An exposed phenylalanine, sitting where a loop runs into a strand, marked the middle of the site, with lysines and arginines around much of its rim. The target was a HicA family addiction module toxin from the Parcubacteria group, and the binder was a nanobody of 121 residues. Every structure and binding effect described here came from a prediction model, and none was measured.

Target sequence: MSRSARITIADCSYQILIRIAKQCGFTLFEGRKHCKVKTRDGRFVTTIPRHNRVKRETARSIIDAMNASGASIRYS

Starting nanobody: QVQLQESGGGLVQAGGSLRLSCAASGTTISRAILGWYRQAPGKEREFVAAIDSDRDTDYADSVKGRFTISRDNAKNTVYLQMNSLKPEDTAVYYCAVYLRGRRTGVFLEYWGQGTQVTVSS

Predicted complex (target, then binder):
Amino acid sequence: MSRSARITIADCSYQILIRIAKQCGFTLFEGRKHCKVKTRDGRFVTTIPRHNRVKRETARSIIDAMNASGASIRYS
Amino acid sequence: QVQLQESGGGLVQAGGSLRLSCAASGTTISRAILGWYRQAPGKEREFVAAIDSDRDTDYADSVKGRFTISRDNAKNTVYLQMNSLKPEDTAVYYCAVYLRGRRTGVFLEYWGQGTQVTVSS
Repeated sequence: MSRSARITIADCSYQILIRIAKQCGFTLFEGRKHCKVKTRDGRFVTTIPRHNRVKRETARSIIDAMNASGASIRYS
Repeated sequence: QVQLQESGGGLVQAGGSLRLSCAASGTTISRAILGWYRQAPGKEREFVAAIDSDRDTDYADSVKGRFTISRDNAKNTVYLQMNSLKPEDTAVYYCAVYLRGRRTGVFLEYWGQGTQVTVSS
């Protein structure tokens, strides 16, 4: 399973971040307001807010947290 | 300084119940994500249960229907009610607290020292 992905900063939506997290091998638990991103062994990594458009700084923090947990997500 | 104190572990016969508590000090947990993990001898630490600030819960398949995580924000405490205990539940149980950092999406992770649960047949 690939832990690599590429994301365009201008296209940071909930759906894109969910897809990236799945592609990078994280497991996901859907909550009411946020999706929880966990490592394969269940440790909490971050949350992805359920917004049509995720603010760029928030998306960057989410991506940085996933990269700190073993992903290789590149910005374009 | 954030400190976590687990309690409630012990020896119990199969089919019995225990309630674990984890009291936090040095922070409030009202906005935190809270979890329980366990580690049996010779095994890796594994996820048991989690509860977020909206009280959404998640459980490992092996404990669903038997264990219940809950939180009491006024007492700054997270609980794990363990029913229908099996010898396979024998482990050191750890609480974990994930505090929100300054940047949205950033969390700080804290662990307790663990409490032993032993389930005899």

Residues are numbered sequentially along each chain, without an antibody numbering scheme. At the start, the binder's I33, Y98 and F107 gathered around that phenylalanine, target F44, while the aspartates of CDR2 faced target R32, K33, K36 and K38. Each step was made on, and compared with, the best design so far, called the working design.

## Step 1: F107L

F107L, in CDR3, was predicted to stabilize the complex greatly. The phenylalanine had rested against target F44, T46 and T47, and leucine kept those contacts while adding V45. Elsewhere, binder I33, A50 and D52 gained contacts with target K36, F44 and F29, respectively, although a salt bridge to target K33 and a hydrogen bond to S61 were lost.

The smaller, branched side chain probably fitted the strand better than a flat ring, letting the rest of the binder settle closer. This variant became the working design.

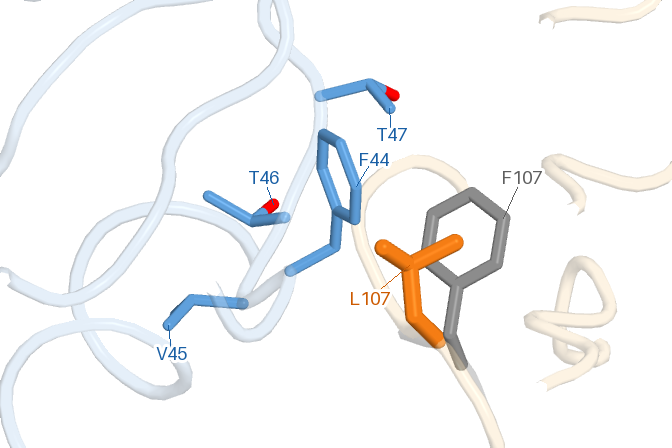
F107L beside target F44, V45, T46 and T47, with the old side chain in gray, the new one in orange and the target's residues in blue. Here and below, any dashes link polar atoms that lie close in one sampled model; the text follows the consensus of the predictions, so the two can differ.

## Step 2: D52F/Y98L

Pairing D52F in CDR2 with Y98L in CDR3 gave a far poorer predicted binder. Binder D52 had formed a salt bridge with target K36, and Y98 had lain against target F44 and hydrogen-bonded to its backbone. Neither replacement has a polar group to offer. The model could not place the variant reliably, so no new contacts could be read, and the two effects could not be separated.

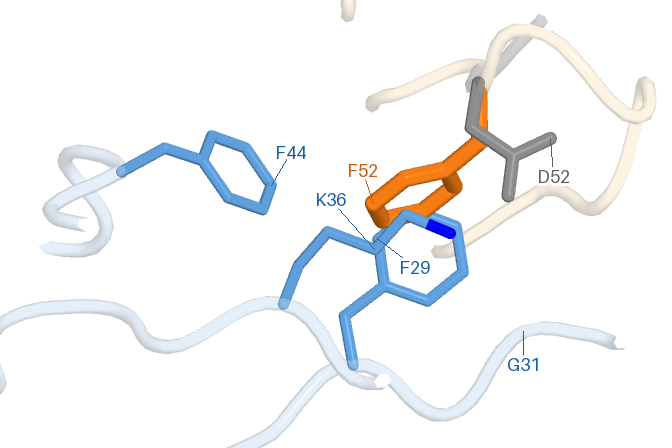
D52F near target F29, G31, K36 and F44, with the variant laid onto the working design's pose.

## Step 3: I33M/D54G

With I33M in CDR1 and D54G in CDR2, predicted binding was reduced. Methionine kept the isoleucine's contacts with target K36 and F44 and extended to T47. Glycine, however, only grazed target R32, with which the aspartate had made close contact and a backbone hydrogen bond. Binder D56 also lost its salt bridge to R32. A looser hold on that loop may have outweighed the added reach, though either substitution could have contributed.

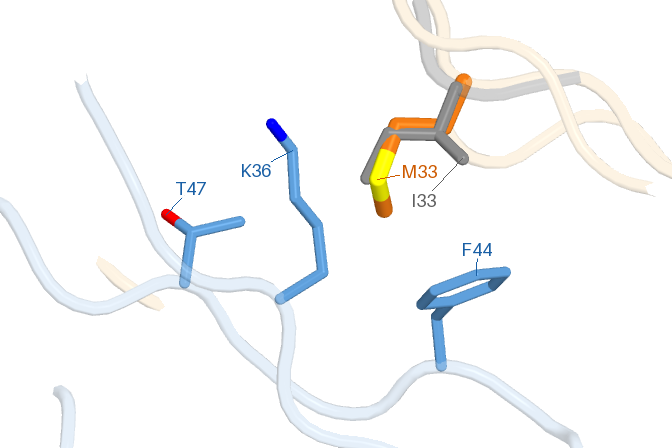
I33M with target K36, F44 and T47.

## Step 4: Y98R

On its own, Y98R was computed to be strongly unfavorable. Arginine still touched target F44 but lacked the tyrosine's hydrogen bond to its backbone. The binder shifted, and framework residue Y37 lost its hold on target G42 and R43. New hydrogen bonds from binder R100 to target T46 and T47 did not compensate. A flexible cation was probably a poor stand-in for an aromatic ring on this already positive surface.

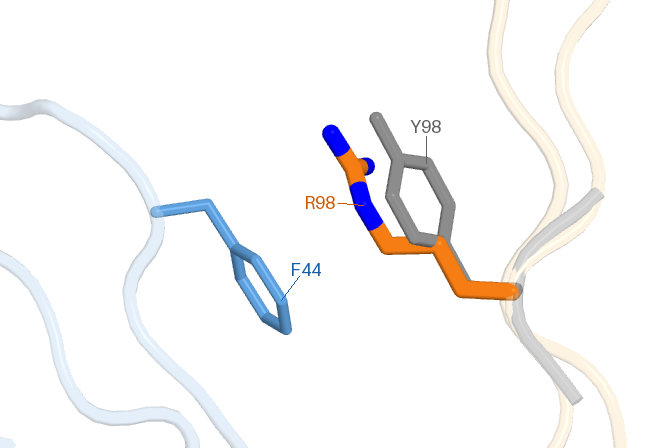
Y98R beside target F44, with the old binder laid onto the new pose.

## Step 5: D52Q/G105K

D52Q, together with G105K in CDR3, was predicted to weaken binding sharply. Glutamine stayed against target K36 but, being neutral, could not keep the salt bridge. Lysine preserved the glycine's backbone hydrogen bond to target T46 and added contacts with T58, S61 and I62 on the helix. Meanwhile, binder D54 and D56 lost hydrogen bonds to target R32. Extra contacts at one edge thus came with losses at the other, and neither substitution could be singled out.

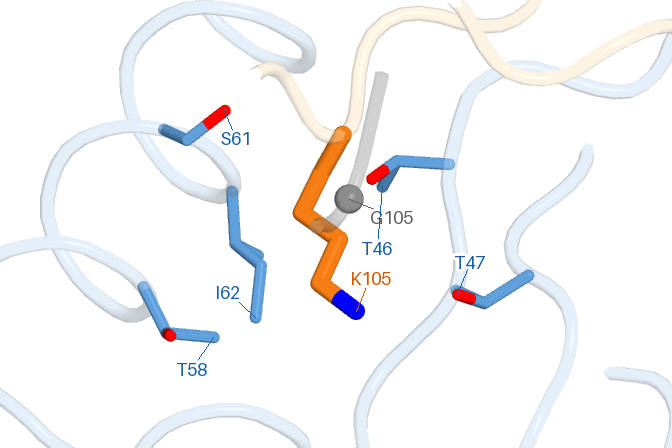
G105K among target T46, T47, T58, S61 and I62.

## Step 6: G105E/L107Q

The CDR3 pair G105E/L107Q was predicted to destabilize the complex severely. Glutamate formed a salt bridge with target K55 and a hydrogen bond to T58, but the glycine's backbone bond to T46 disappeared. Glutamine exchanged much of the leucine's packing for hydrogen bonds to target V45, T46 and S61. The pose moved, and binder D52 lost its packing against target F29 and K36. The new polar bonds apparently could not make up for the original fit.

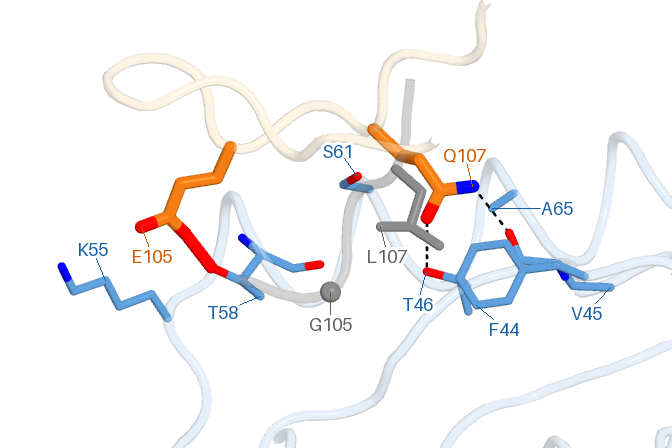
G105E/L107Q with target F44, V45, T46, K55, T58 and S61, the old binder laid onto the new pose.

## Step 7: L107W/E109D

Predicted binding fell steeply with L107W/E109D, both in CDR3. Tryptophan touched target F44 and hydrogen-bonded to T46 but gave up V45 and T47. The contacts that binder I33, A50 and D52 had gained in step 1 vanished, suggesting that a bulky ring again held the partners apart. Aspartate, one carbon shorter than glutamate, lost the salt bridge to target R43. Either change could have been costly.

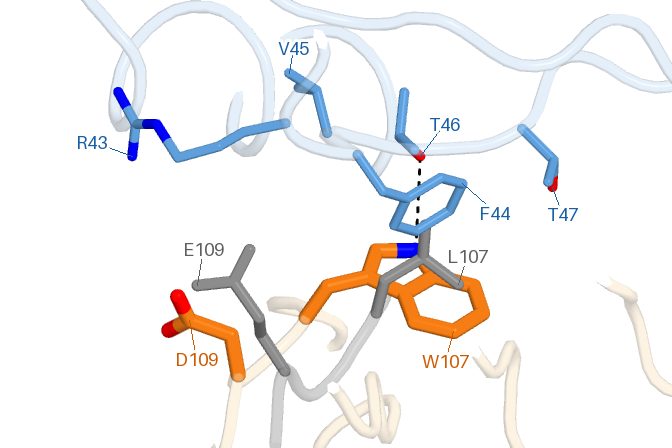
L107W/E109D alongside target R43, F44, V45, T46 and T47.

## Step 8: D58L/L107E

D58L in CDR2, combined with L107E, was computed to be highly unfavorable, and no dependable pose emerged. Binder D58 had touched target F29 and paired with K38, a salt bridge that leucine cannot form. Glutamate at 107 would bring a charge to a spot where leucine had been packed against the target's strand. Both were plausible liabilities.

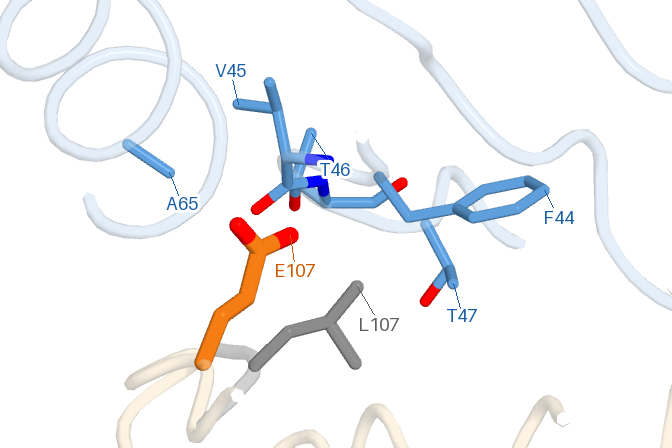
L107E near target F44, V45, T46 and T47, with the variant laid onto the working design's pose.

## Step 9: E109K

The single substitution E109K produced a much poorer predicted binder, whose placement was uncertain. The glutamate had formed a salt bridge with target R43, and lysine would replace that attraction with repulsion. Together with the contact lost by aspartate in step 7, this suggested that the position needed both negative charge and sufficient length.

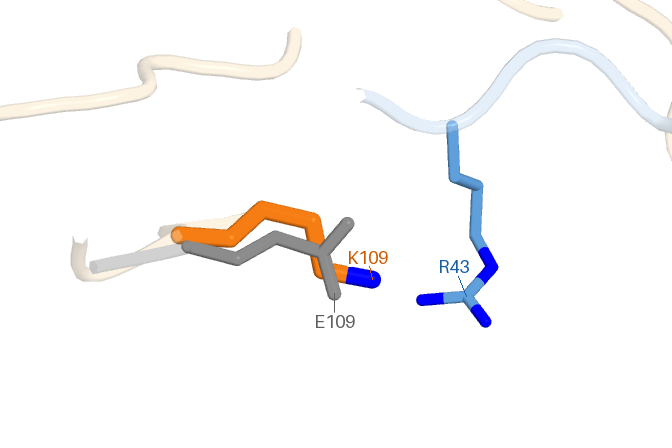
E109K near target R43, with the variant laid onto the working design's pose.

## Step 10: R103A/L107F

R103A/L107F, both in CDR3, was predicted to weaken binding greatly. In the working design, binder R103 had paired with target E57, whereas alanine merely brushed S61. Restoring phenylalanine at 107 removed the contact with target V45, along with those gained by binder I33, A50 and D52 in step 1. That reversal alone would be expected to cost a great deal, so the arginine's own value remained unclear.

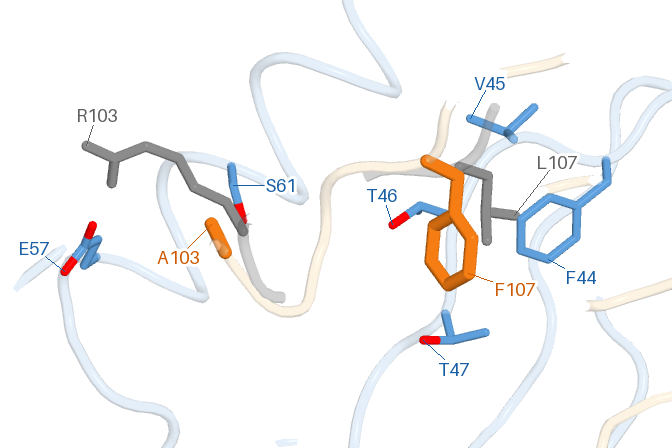
R103A/L107F with target F44, V45, T46, T47, E57 and S61.

## Step 11: Y98K/L107I

Y98K/L107I was predicted to destabilize the complex markedly, and the model settled on no clear arrangement. Both of the original binder residues had lain against target F44. Lysine, like arginine in step 4, replaced a ring with a positive charge. Isoleucine branches closer to the backbone than leucine and might fit differently, but it was never tested alone.

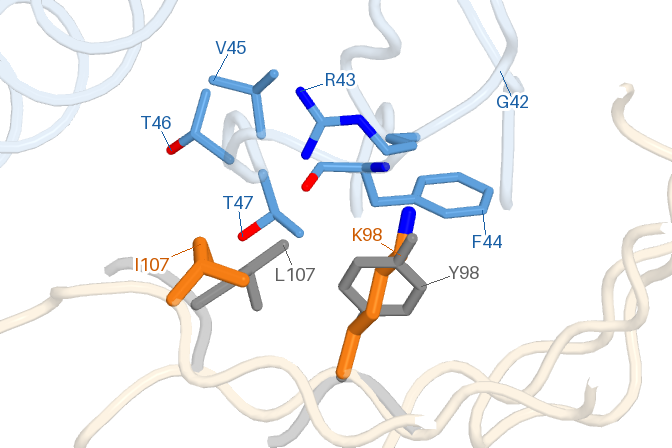
Y98K/L107I near target G42, R43, F44, V45, T46 and T47, with the variant laid onto the working design's pose.

## Step 12: D54Y/D58E

Predicted binding was improved by D54Y/D58E, both in CDR2. Tyrosine kept the backbone hydrogen bond to target R32, while its packing moved from R32 to K33 and H34. Glutamate retained the aspartate's contact with target F29 and its salt bridge to K38. Binder R100 and G105 gained hydrogen bonds to target T47 and S61, although I33, F47 and D52 of the binder each lost some packing.

The ring may have covered the target's loop better, and the longer acid may have reached its partner more easily, but neither was tested alone. Both were carried forward with L107 as the new working design.

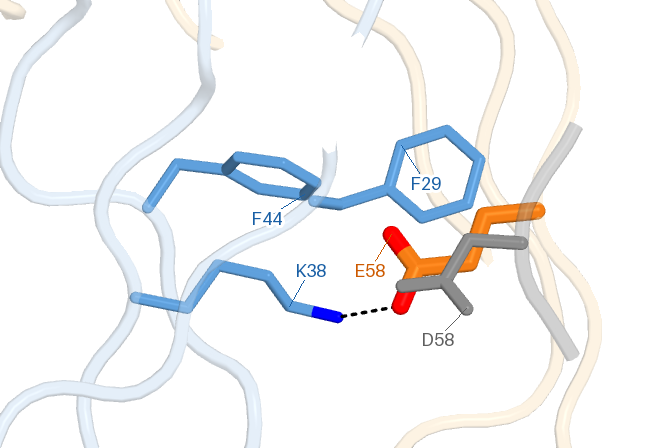
D58E with target F29, K38 and F44.

## Step 13: Y54W

Y54W left predicted binding essentially unchanged. Like tyrosine, tryptophan lay against target K33 and H34 and kept the backbone hydrogen bond to R32. The position evidently had room for either ring, with no apparent benefit from the larger one. Tyrosine was retained.

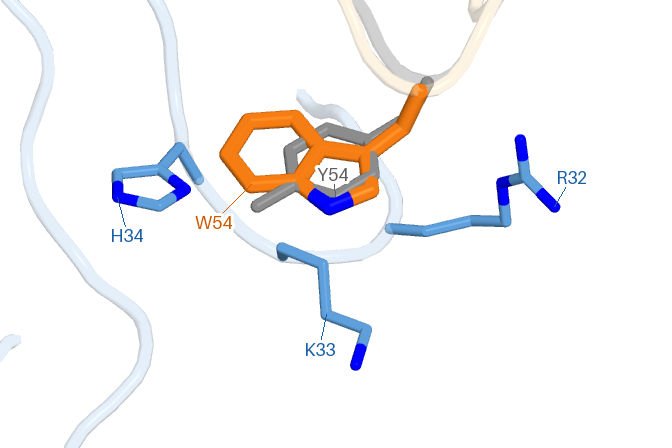
Y54W against target R32, K33 and H34.

## Step 14: D52T

D52T alone was computed to be very unfavorable, leaving no trustworthy pose. Threonine is similar in size to aspartate but cannot form its salt bridge with target K36. This isolated a change that steps 2 and 5 had made only in combination, and all three results were consistent with a need for negative charge at binder position 52.

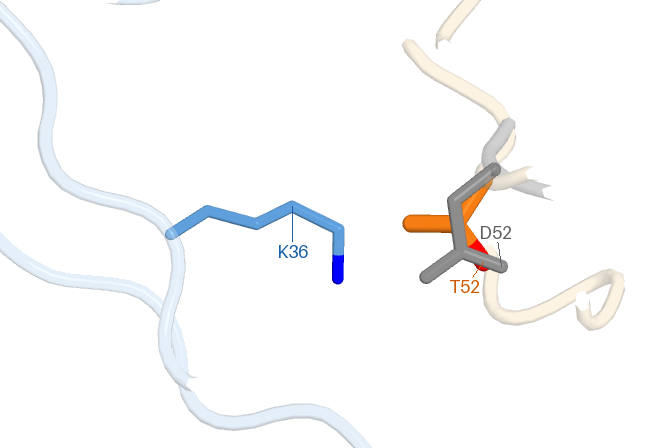
D52T near target K36, with the variant laid onto the working design's pose.

## Step 15: Y54M/Y98D

Y54M/Y98D yielded a far poorer predicted binder that could not be positioned with confidence. It removed the ring lying against target K33 and H34 as well as the one that by now touched R43 and F44. Although the effects were entangled, position 98 had now fared badly with nonpolar, positive and negative replacements, hinting that the tyrosine's shape mattered.

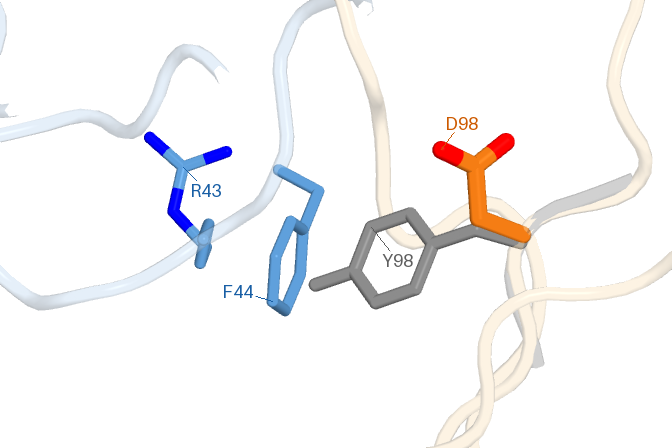
Y98D near target R43 and F44, with the variant laid onto the working design's pose.

## Step 16: I33L

I33L was predicted to weaken binding. Isoleucine had touched only target F44, while leucine also reached F29 and K36. Binder A50 and D56 gained contacts too, and Y37 lost its packing on target R43. These changes did not readily explain the outcome, but as with methionine in step 3, touching more of the target brought no predicted gain.

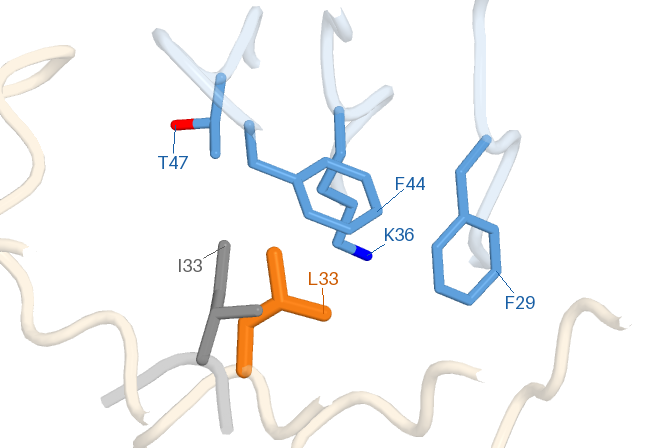
I33L among target F29, K36, F44 and T47.

## Step 17: I33N/R100H

With I33N and the CDR3 substitution R100H, predicted binding was greatly reduced and the pose was unresolved. Asparagine put a polar group where isoleucine had met target F44. The shorter histidine may have been unable to keep the arginine's hydrogen bond to target T47. Their separate contributions were unknown.

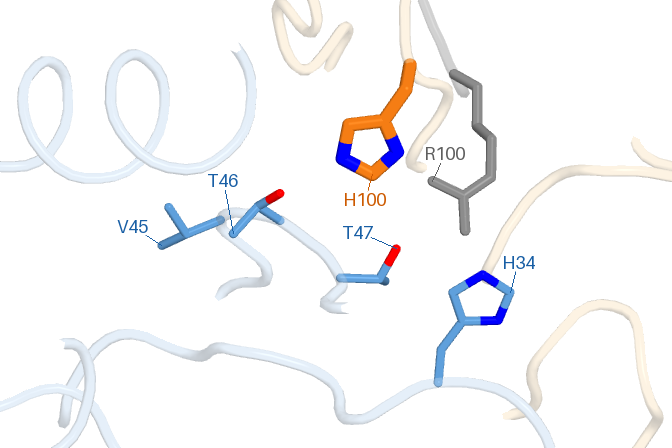
R100H near target H34, V45, T46 and T47, with the variant laid onto the working design's pose.

## The resulting design

The best design overall came from step 12 and carried D54Y/D58E/F107L. It was a far better predicted binder than the starting nanobody, and its interface was modelled with confidence.

Final nanobody: QVQLQESGGGLVQAGGSLRLSCAASGTTISRAILGWYRQAPGKEREFVAAIDSYRDTEYADSVKGRFTISRDNAKNTVYLQMNSLKPEDTAVYYCAVYLRGRRTGVLLEYWGQGTQVTVSS

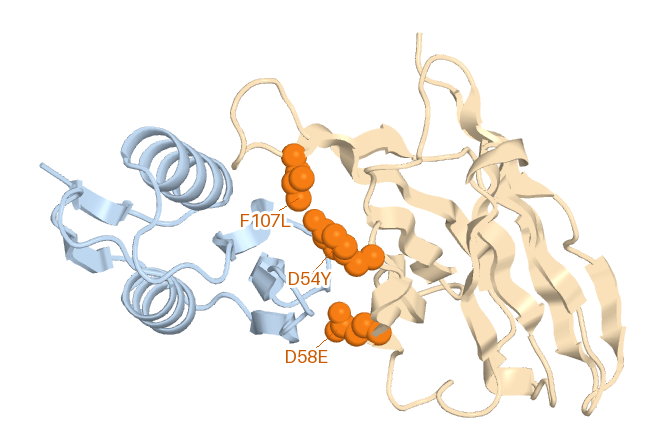
The whole final complex, with the target in pale blue, the binder in pale orange and the side chains that differ from the start as orange spheres.

## What the target asked of a binder

The predictions favored a closely fitted, largely nonpolar cluster around target F44, formed by binder I33, A50, Y98 and L107. Leucine in place of phenylalanine at 107 gave the clearest gain, and no variant that replaced I33 or Y98 did as well.

Around this center, they favored acids facing the target's positive residues: binder D52 with K36, D56 with R32, E58 with K38 and E109 with R43. Single substitutions supported D52 and E109 most directly. Position 54 accepted tyrosine or tryptophan against target K33 and H34. Binder G105, bonded through its backbone to target T46 and S61, appeared best left alone, though it was changed only in pairs.

The predictions argued against removing or reversing those negative charges, putting a bulky ring at 107, and bringing charged or strongly polar side chains into the cluster around F44. Added contacts were a poor guide by themselves, especially when existing ones were lost elsewhere.